Side-chain swaps in a minibinder against a bacterial helix-turn-helix protein

The target is a bacterial helix-turn-helix protein, or possibly one domain of it: MTTHAYSQLYLNKSSRAVGNMLHDAVLEFGMNGTDFLKRFIQSDVSVQIESGNPKYIAGKSGLELFLEVMEKTTGQIYTTDLIESYDRSDVYWVGWMLTHYQWYSGRTFKSILDTVPYDELIGLYGTLHEADIQKSYEVLDAHFSKSESKLKVARKHCGLTQEALANESGVSLNTIRAYERKSKDLNKAQFDIVMRLAKALKCDVSELL

The starting binder: SEAAEDLRVVQNLIIYIAAIQKRLARGVGGERETIDKEDLPAWQAALPLVIVMYLRHQAEEARNQ

The predicted pose of the binder on its target:
């Protein structure tokens, strides 16, 4: 079961706001996209969207988000007479798609951008902008599946939650979470722990290591 | 203050909702109408949530004065 930080009811509005924000930053105000997205993270406006704050996912326009990011990262109050064009630029698409994927995946904007930088995202526009959003999810998920722990991959294949795996294997939930976020190395675990996980997941030990 | 920011968002949401409803009543068509129909439920749902946030922050700030 996938839990989202906010209802899909808000997703189109949230994604358009971030798309407009990025468009304004790059194409109206002439900022470098990578540099602006660093400010988006530094300002914690990204965190407000990740957490589903109603003011941010639905209560602010893209221009308002842009101005807030700039105020919070420069200490200066920004004002403008800009009338947003709502142009569907490649930059707009990056912000829109990035927000869709963030909502879908539950990953932070920071972790997504650390894995797939702005310049790579903008390069995807030509192949993905007319495709169904599910294609974009698949492409971005592929970047993370190479870095995901083998334990997490195997658990998802069985359709088990972390809690269900803990119950089936007798390995504590905290220990399973530690292995999946890679804060503990499963290759250094006691053999009986690895065997219990493999048995619960109905796979070979080698598939977890 | 946080309450002042919340109130500004509430005021903006009211304006946005009214503008969307007016455009939909006129039947402007095109991509604008598609966007308006998708956004209206989200803005209508968000309004009471931000009002509650405003009232909480206002009460907290009053206690701290």
């Amino acid at each position: 079961m996938t839990t989202h930080a906010y209802s899909q009811l808000y997703l189109n509005k949230s994604s358009r706001a971030v798309g407009n924000m990025l468009h304004d930053a790059v194409l109206e105000f002439g900022m470098n996209g990578t540099d602006f997205l660093k400010r988006f993270i530094q300002s914690d406006v990204s965190v407000q969207i990740e957490s589903g704050n109603p003011k941010y996912i639905a209560g602010k326009s893209g221009l308002e988000l842009f101005l807030e990011v700039m105020e919070k990262t420069t200490g200066q109050i920004y004002t403008t007479d800009l009338i947003e064009s709502y142009d569907r630029s490649d930059v707009y698409w990056v912000g829109w798609m990035l927000t869709h994927y963030q909502w879908y995946s539950g990953r932070t904007f920071k972790s997504i951008l650390d894995t797939v930088p702005y310049d790579e995202l903008i390069g995807l526009y030509g192949t993905l902008h007319e495709a169904d959003i599910q294609k974009s999810y698949e492409v971005l998920d592929a970047h993370f599946s190479k870095s995901e722990s083998k334990l997490k991959v195997a658990r998802k294949h069985c359709g088990l939650t972390q809690e269900a795996l803990a119950n089936e294997s007798g390995v504590s939930l905290n220990t399973i979470r530690a292995y999946e976020r890679k804060s503990k190395d499963l290759n250094k675990a006691q053999f009986d722990i690895v065997m219990r996980l493999a048995k619960a997941l109905k796979c070979d030990v080698s598939e977890l290591l | 203050s946080e309450a002042a920011e919340d109130l500004r968002v509430v005021q903006n949401l009211i304006i946005y909702i009214a503008a969307i409803q007016k455009r939909l009543a006129r039947g402007v068509g095109g991509e604008r109408e598609t966007i308006d129909k998708e956004d209206l439920p989200a803005w209508q749902a968000a309004l009471p949530l931000v009002i509650v946030m405003y009232l909480r922050h206002q009460a907290e700030e009053a206690r701290n004065q």

Every structure and every effect on binding described here comes from computation, not from experiment.

1. Does N12L+R32D reduce how well the binder holds onto the target? Yes, the predicted hold is reduced. On the binder's first helix, N12 hydrogen-bonds to target E64, which leucine can only graze. On its second helix, R32 brushes target Y86, while aspartate makes no lasting contact. The lost hydrogen bond is a plausible cause, though either swap could contribute. The starting design remains the template, the best design so far.

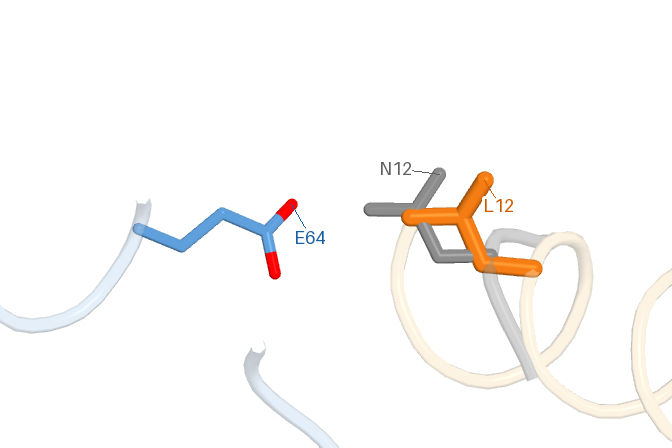
N12L is shown with target E64, with the old side chain gray, the new one orange and the target blue. In every panel, a dashed line is a polar contact in that particular model; the text goes by what most predictions agree on, which may be fewer bonds.

2. Does V50W bring about stronger binding than the template's? No, predicted binding weakens sharply. V50, on the binder's second helix, rests against target P54 and K55, and the mutant cannot be placed on the target with confidence. Tryptophan is probably too bulky for a spot that suits valine.

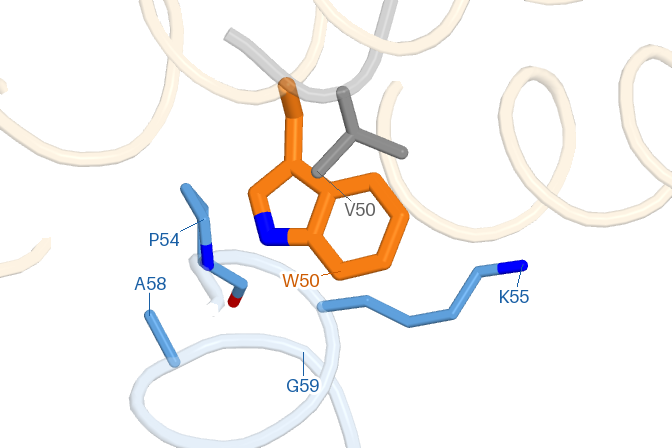
V50W is shown with target P54, K55, A58 and G59.

3. Is N12V+L49F harmful or helpful? Very harmful, the prediction suggests. Valine cannot make binder N12's hydrogen bond to target E64, and phenylalanine may crowd target P54, where binder L49 sits. With no reliable bound structure, the blame cannot be divided.

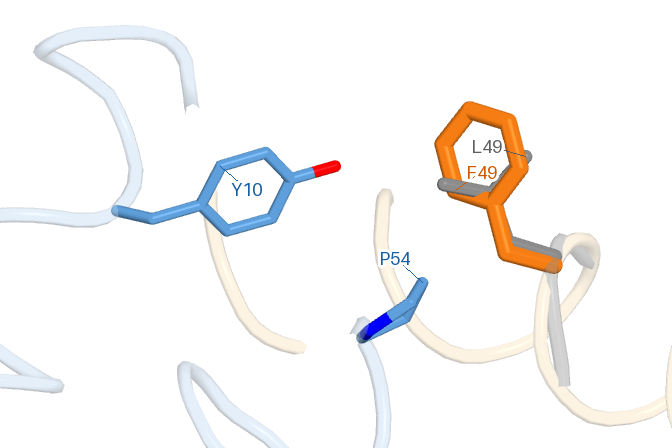
L49F is overlaid on the template's pose beside target Y10 and P54.

4. Would Y16R+I35W count as an affinity-maturing change? Yes, predicted affinity improves. At binder position 16, tyrosine's hydrogen bond to target E64 gives way to arginine's salt bridges with E64 and E84, a sensible match of charges. Binder position 35 shifts its packing from target R16 to Y86. Elsewhere, binder A42 and A45 lose their packing against target Y10, while W43 gains contact with target G59. Neither swap can be credited alone, and both enter the template.

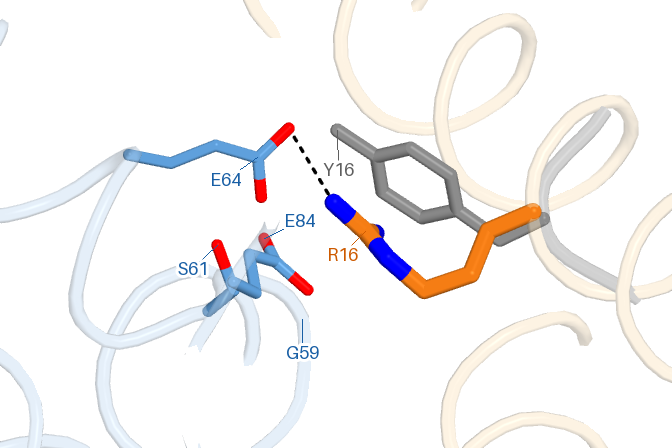
Y16R is shown in the mutant's pose with target G59, S61, E64 and E84.

5. Is the W43F mutant expected to keep, gain or lose binding? It is expected to lose a great deal. W43, on the binder's second helix, spreads across target K13, G59, K60 and S61. The smaller ring may cover that surface less well in this sequence, but the mutant's placement is too uncertain to tell.

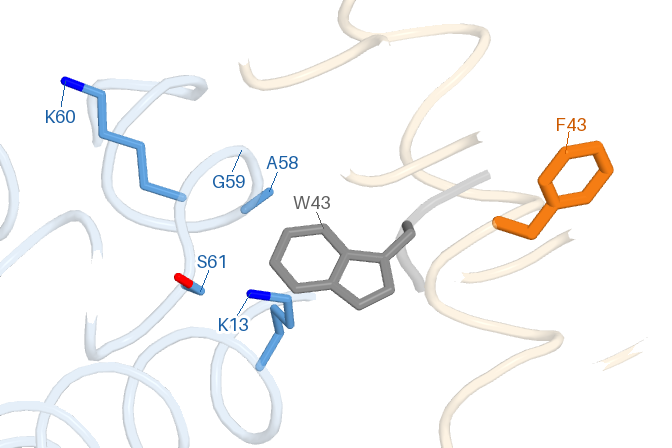
W43F is overlaid on the template's pose beside target K13 and A58 through S61.

6. Is R16H a good idea or a bad idea for binding? A bad idea, as computed binding drops. Histidine keeps a hydrogen bond to target E64 but gives up the salt bridges to E64 and E84. Being shorter and mostly uncharged, it probably serves this acidic patch less well than arginine.

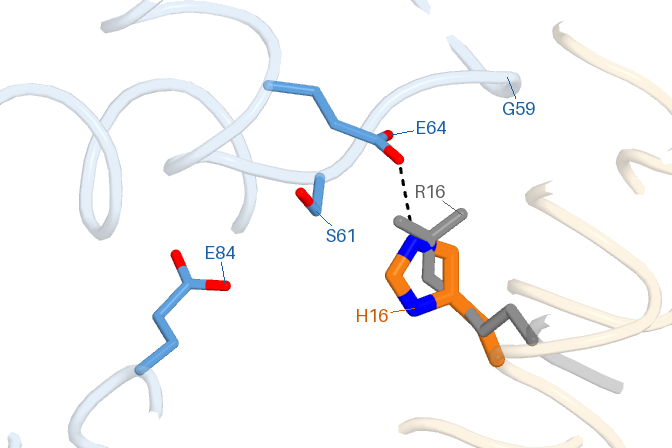
R16H is shown with target G59, S61, E64 and E84.

7. Does A42Y loosen the binder's hold? No, the modelled hold is about the same. Alanine and tyrosine both lie against target K13, so this second-helix position seems to have room for a ring without rewarding it. The template keeps alanine.

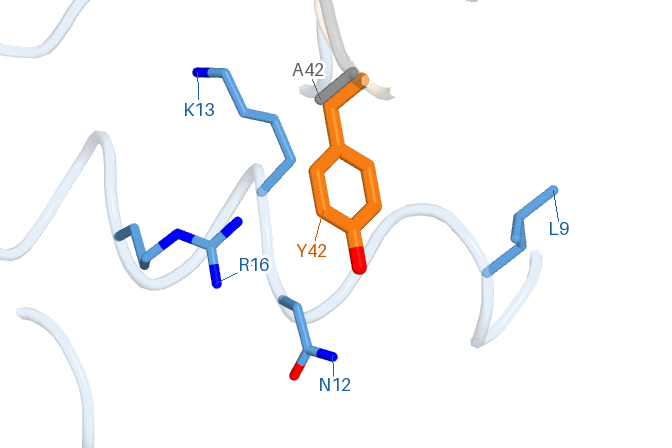
A42Y is shown with target L9, N12, K13 and R16.

8. Does V10I+W43F bind more strongly than the template? Yes, stronger binding is predicted. Binder F43 settles against target K13 and A58. Binder E5 gains a salt bridge to target K55, and binder R16 trades its bridge to target E84 for a hydrogen bond to the backbone of G59. Since W43F alone fares badly on the same template, V10I makes the difference, yet binder I10 has no lasting contact with the target. The contacts do not explain this rescue. Both swaps are carried forward.

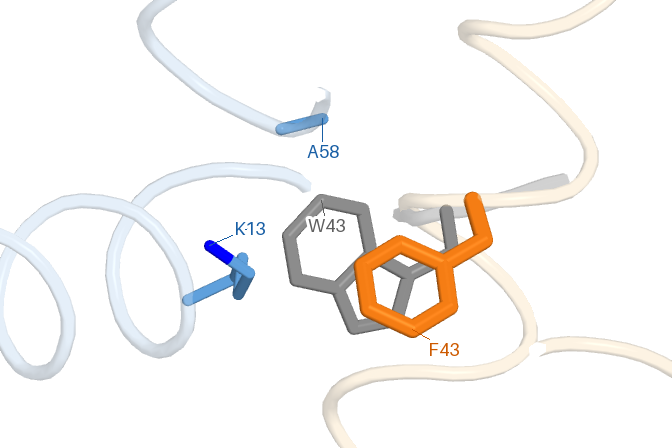
W43F is shown in the mutant's pose with target K13 and A58.

9. Is D39E+A46L harmful or helpful? Severely harmful, by the computation. Binder D39 forms a salt bridge with target R16, and binder A46 lies just within reach of target Y10, P54 and A58. Both swaps lengthen a second-helix side chain, which might misalign the bridge or push the helix away, though no dependable complex emerges to show either.

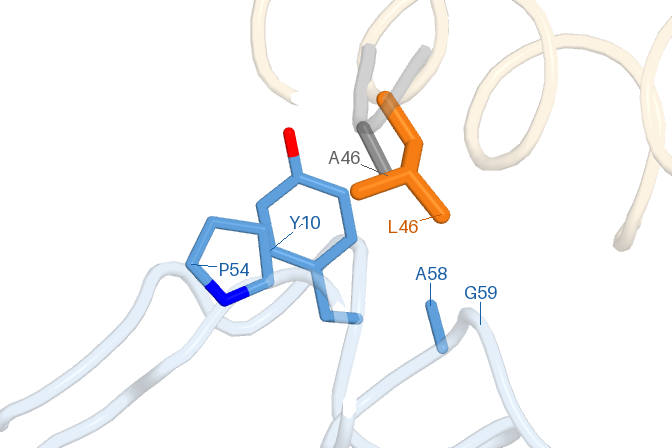
A46L is shown with target Y10, P54, A58 and G59.

10. Would F43N+A45E mature affinity? No, it erodes predicted affinity. Asparagine only skims target K13 and A58, where phenylalanine packs. Glutamate at binder position 45 keeps alanine's contact with target Y10 and adds L9. Losing the ring is a likely cost, although putting a charge beside those largely nonpolar residues could also hurt.

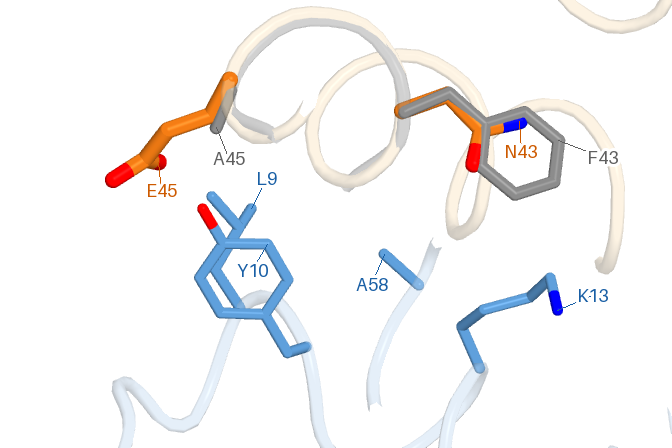
F43N+A45E is shown with target L9, Y10, K13 and A58.

11. Should we expect the E31Q mutant to keep, gain or lose binding? It is predicted to keep it. Binder E31 forms a salt bridge with target R88, which neutral glutamine hardly reaches, so that bridge appears to contribute little. The template is unchanged.

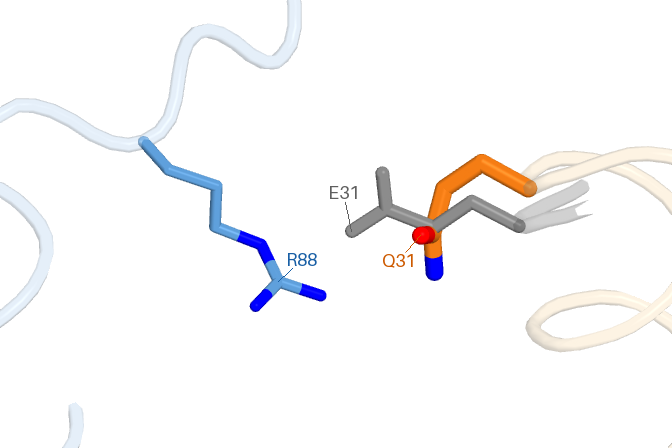
E31Q is shown with target R88.

12. How about W35I, good idea or bad? A good idea, as predicted affinity rises. The restored isoleucine packs against target R16 and Y86, as tryptophan does. Binder R32 now lies against Y86 and hydrogen-bonds to it, while binder E38 loses a hydrogen bond to target N12. The smaller side chain may leave R32 room to settle. This reversal enters the template, and hints that Y16R drives the gain in mutant 4.

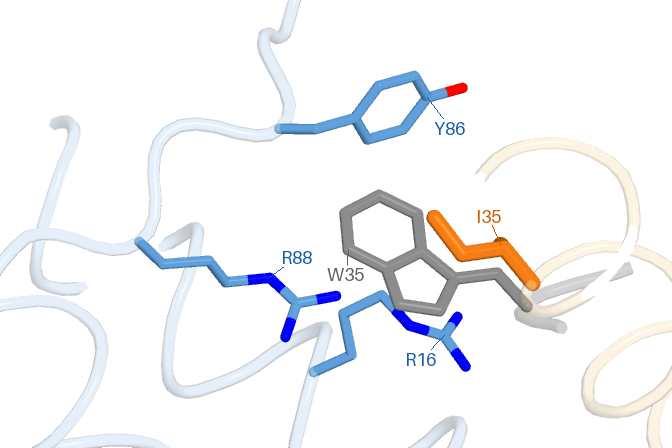
W35I is shown with target R16, Y86 and R88.

13. Does V50W reduce the hold of this newer template? Yes, the predicted hold is greatly reduced. Binder V50 still sits against target P54 and K55, and tryptophan again leaves the binder without a convincing placement. The same result in two backgrounds supports the inference that space here is tight.

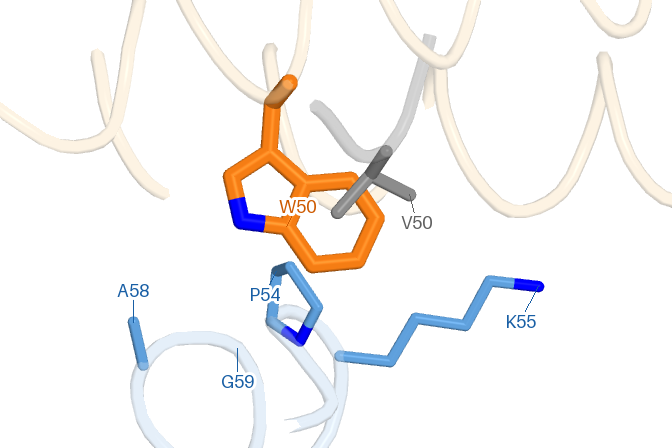
V50W is shown with target P54, K55, A58 and G59.

14. Does E2D+E31D bring about stronger binding? No, computed binding roughly matches the template's. Binder position 2 has no lasting target contact with either residue, and the shorter aspartate at 31 loses the salt bridge to target R88. That bridge again looks dispensable. Neither swap is kept.

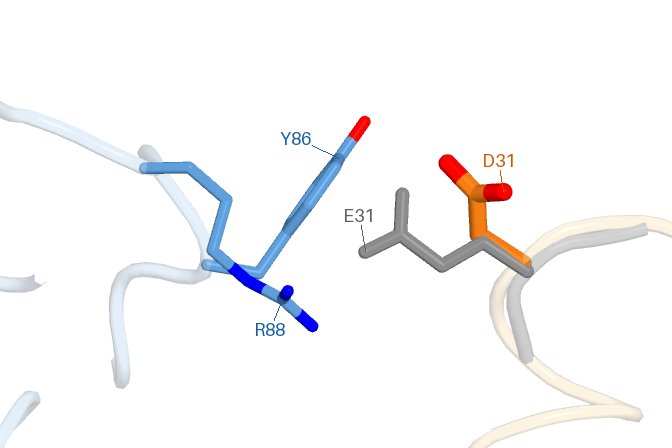
E31D is shown with target Y86 and R88.

15. Is D6S+D39A helpful or harmful? Very harmful, according to the prediction. The swaps remove the charges that pair binder D6 with target K55 and binder D39 with target R16, and no trustworthy bound arrangement remains. At least one of these aspartates probably matters a lot, but the pair cannot tell us which.

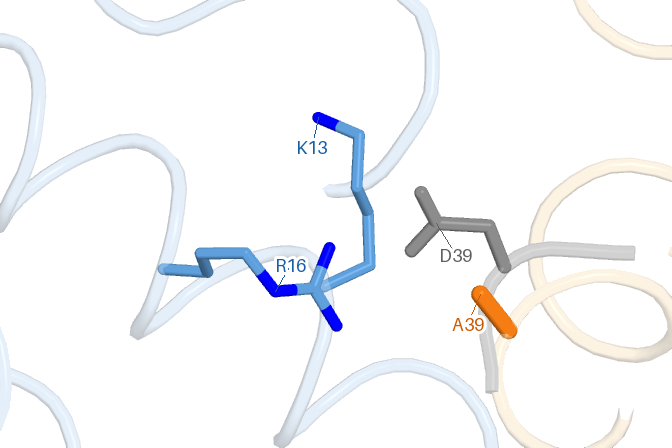
D39A is overlaid on the template's pose beside target K13 and R16.

16. Would E38W+P41F be an affinity-maturing change? No, modelled affinity falls. Tryptophan keeps binder E38's packing against target N12 but not its salt bridge to target R16. Phenylalanine only brushes target L9, against which binder P41 rests. Binder R32 and I35 also lose packing, so the added bulk may lift this end of the second helix away.

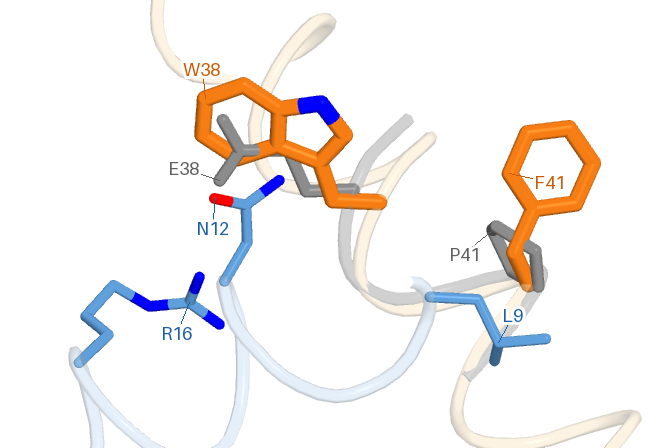
E38W+P41F is shown with target L9, N12 and R16.

17. Is the E38Y+A42N mutant expected to keep, gain or lose binding? A large loss is expected. Tyrosine cannot form binder E38's salt bridge to target R16, and asparagine puts a polar group where binder A42 meets target Y10. Either could be responsible, and the mutant's position is too uncertain to decide between them.

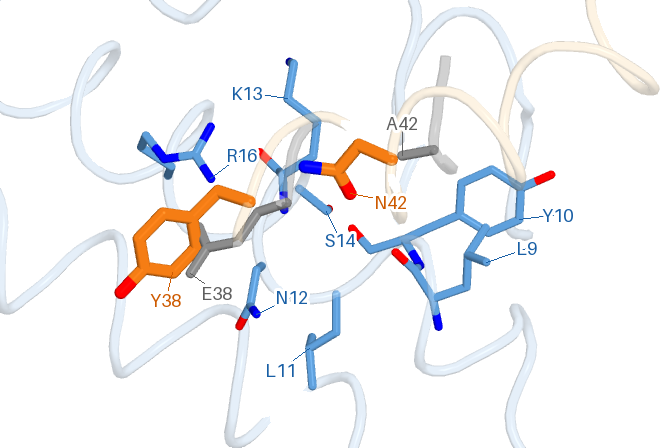
E38Y+A42N is overlaid on the template's pose beside target L9 through S14 and R16.

The best design overall is mutant 12, which differs from the start by V10I+Y16R+W43F and is predicted to bind far better: SEAAEDLRVIQNLIIRIAAIQKRLARGVGGERETIDKEDLPAFQAALPLVIVMYLRHQAEEARNQ

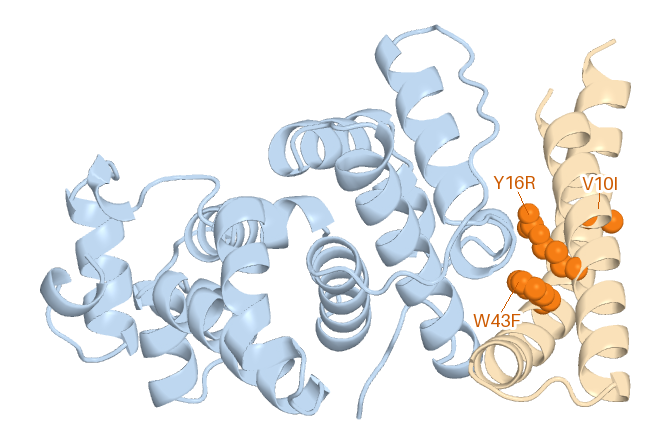
The final complex is shown with the target pale blue, the binder pale orange and the side chains that differ from the start as orange spheres.

The predictions favor a binder that combines close nonpolar packing with complementary charges. Binder V9, L13, L49, V50 and M53 cover the target surface around P54, K55 and G59, and position 50 does far better with compact valine than with tryptophan. At position 35, isoleucine is preferred over tryptophan against target R16 and Y86. Position 43 seems to want an aromatic ring against target K13 and A58, with phenylalanine favored only alongside I10.

Among polar contacts, the predictions favor arginine at binder position 16 and probably a hydrogen-bond donor at 12, both facing target E64. They also favor keeping acids at binder position 6, facing target K55, and at 38 and 39, facing target R16, though that evidence comes from paired swaps. The salt bridge at position 31 appears optional. Avoid stripping away the other charge pairs or adding bulk at position 50, and be wary of larger side chains at 38, 41, 46 and 49.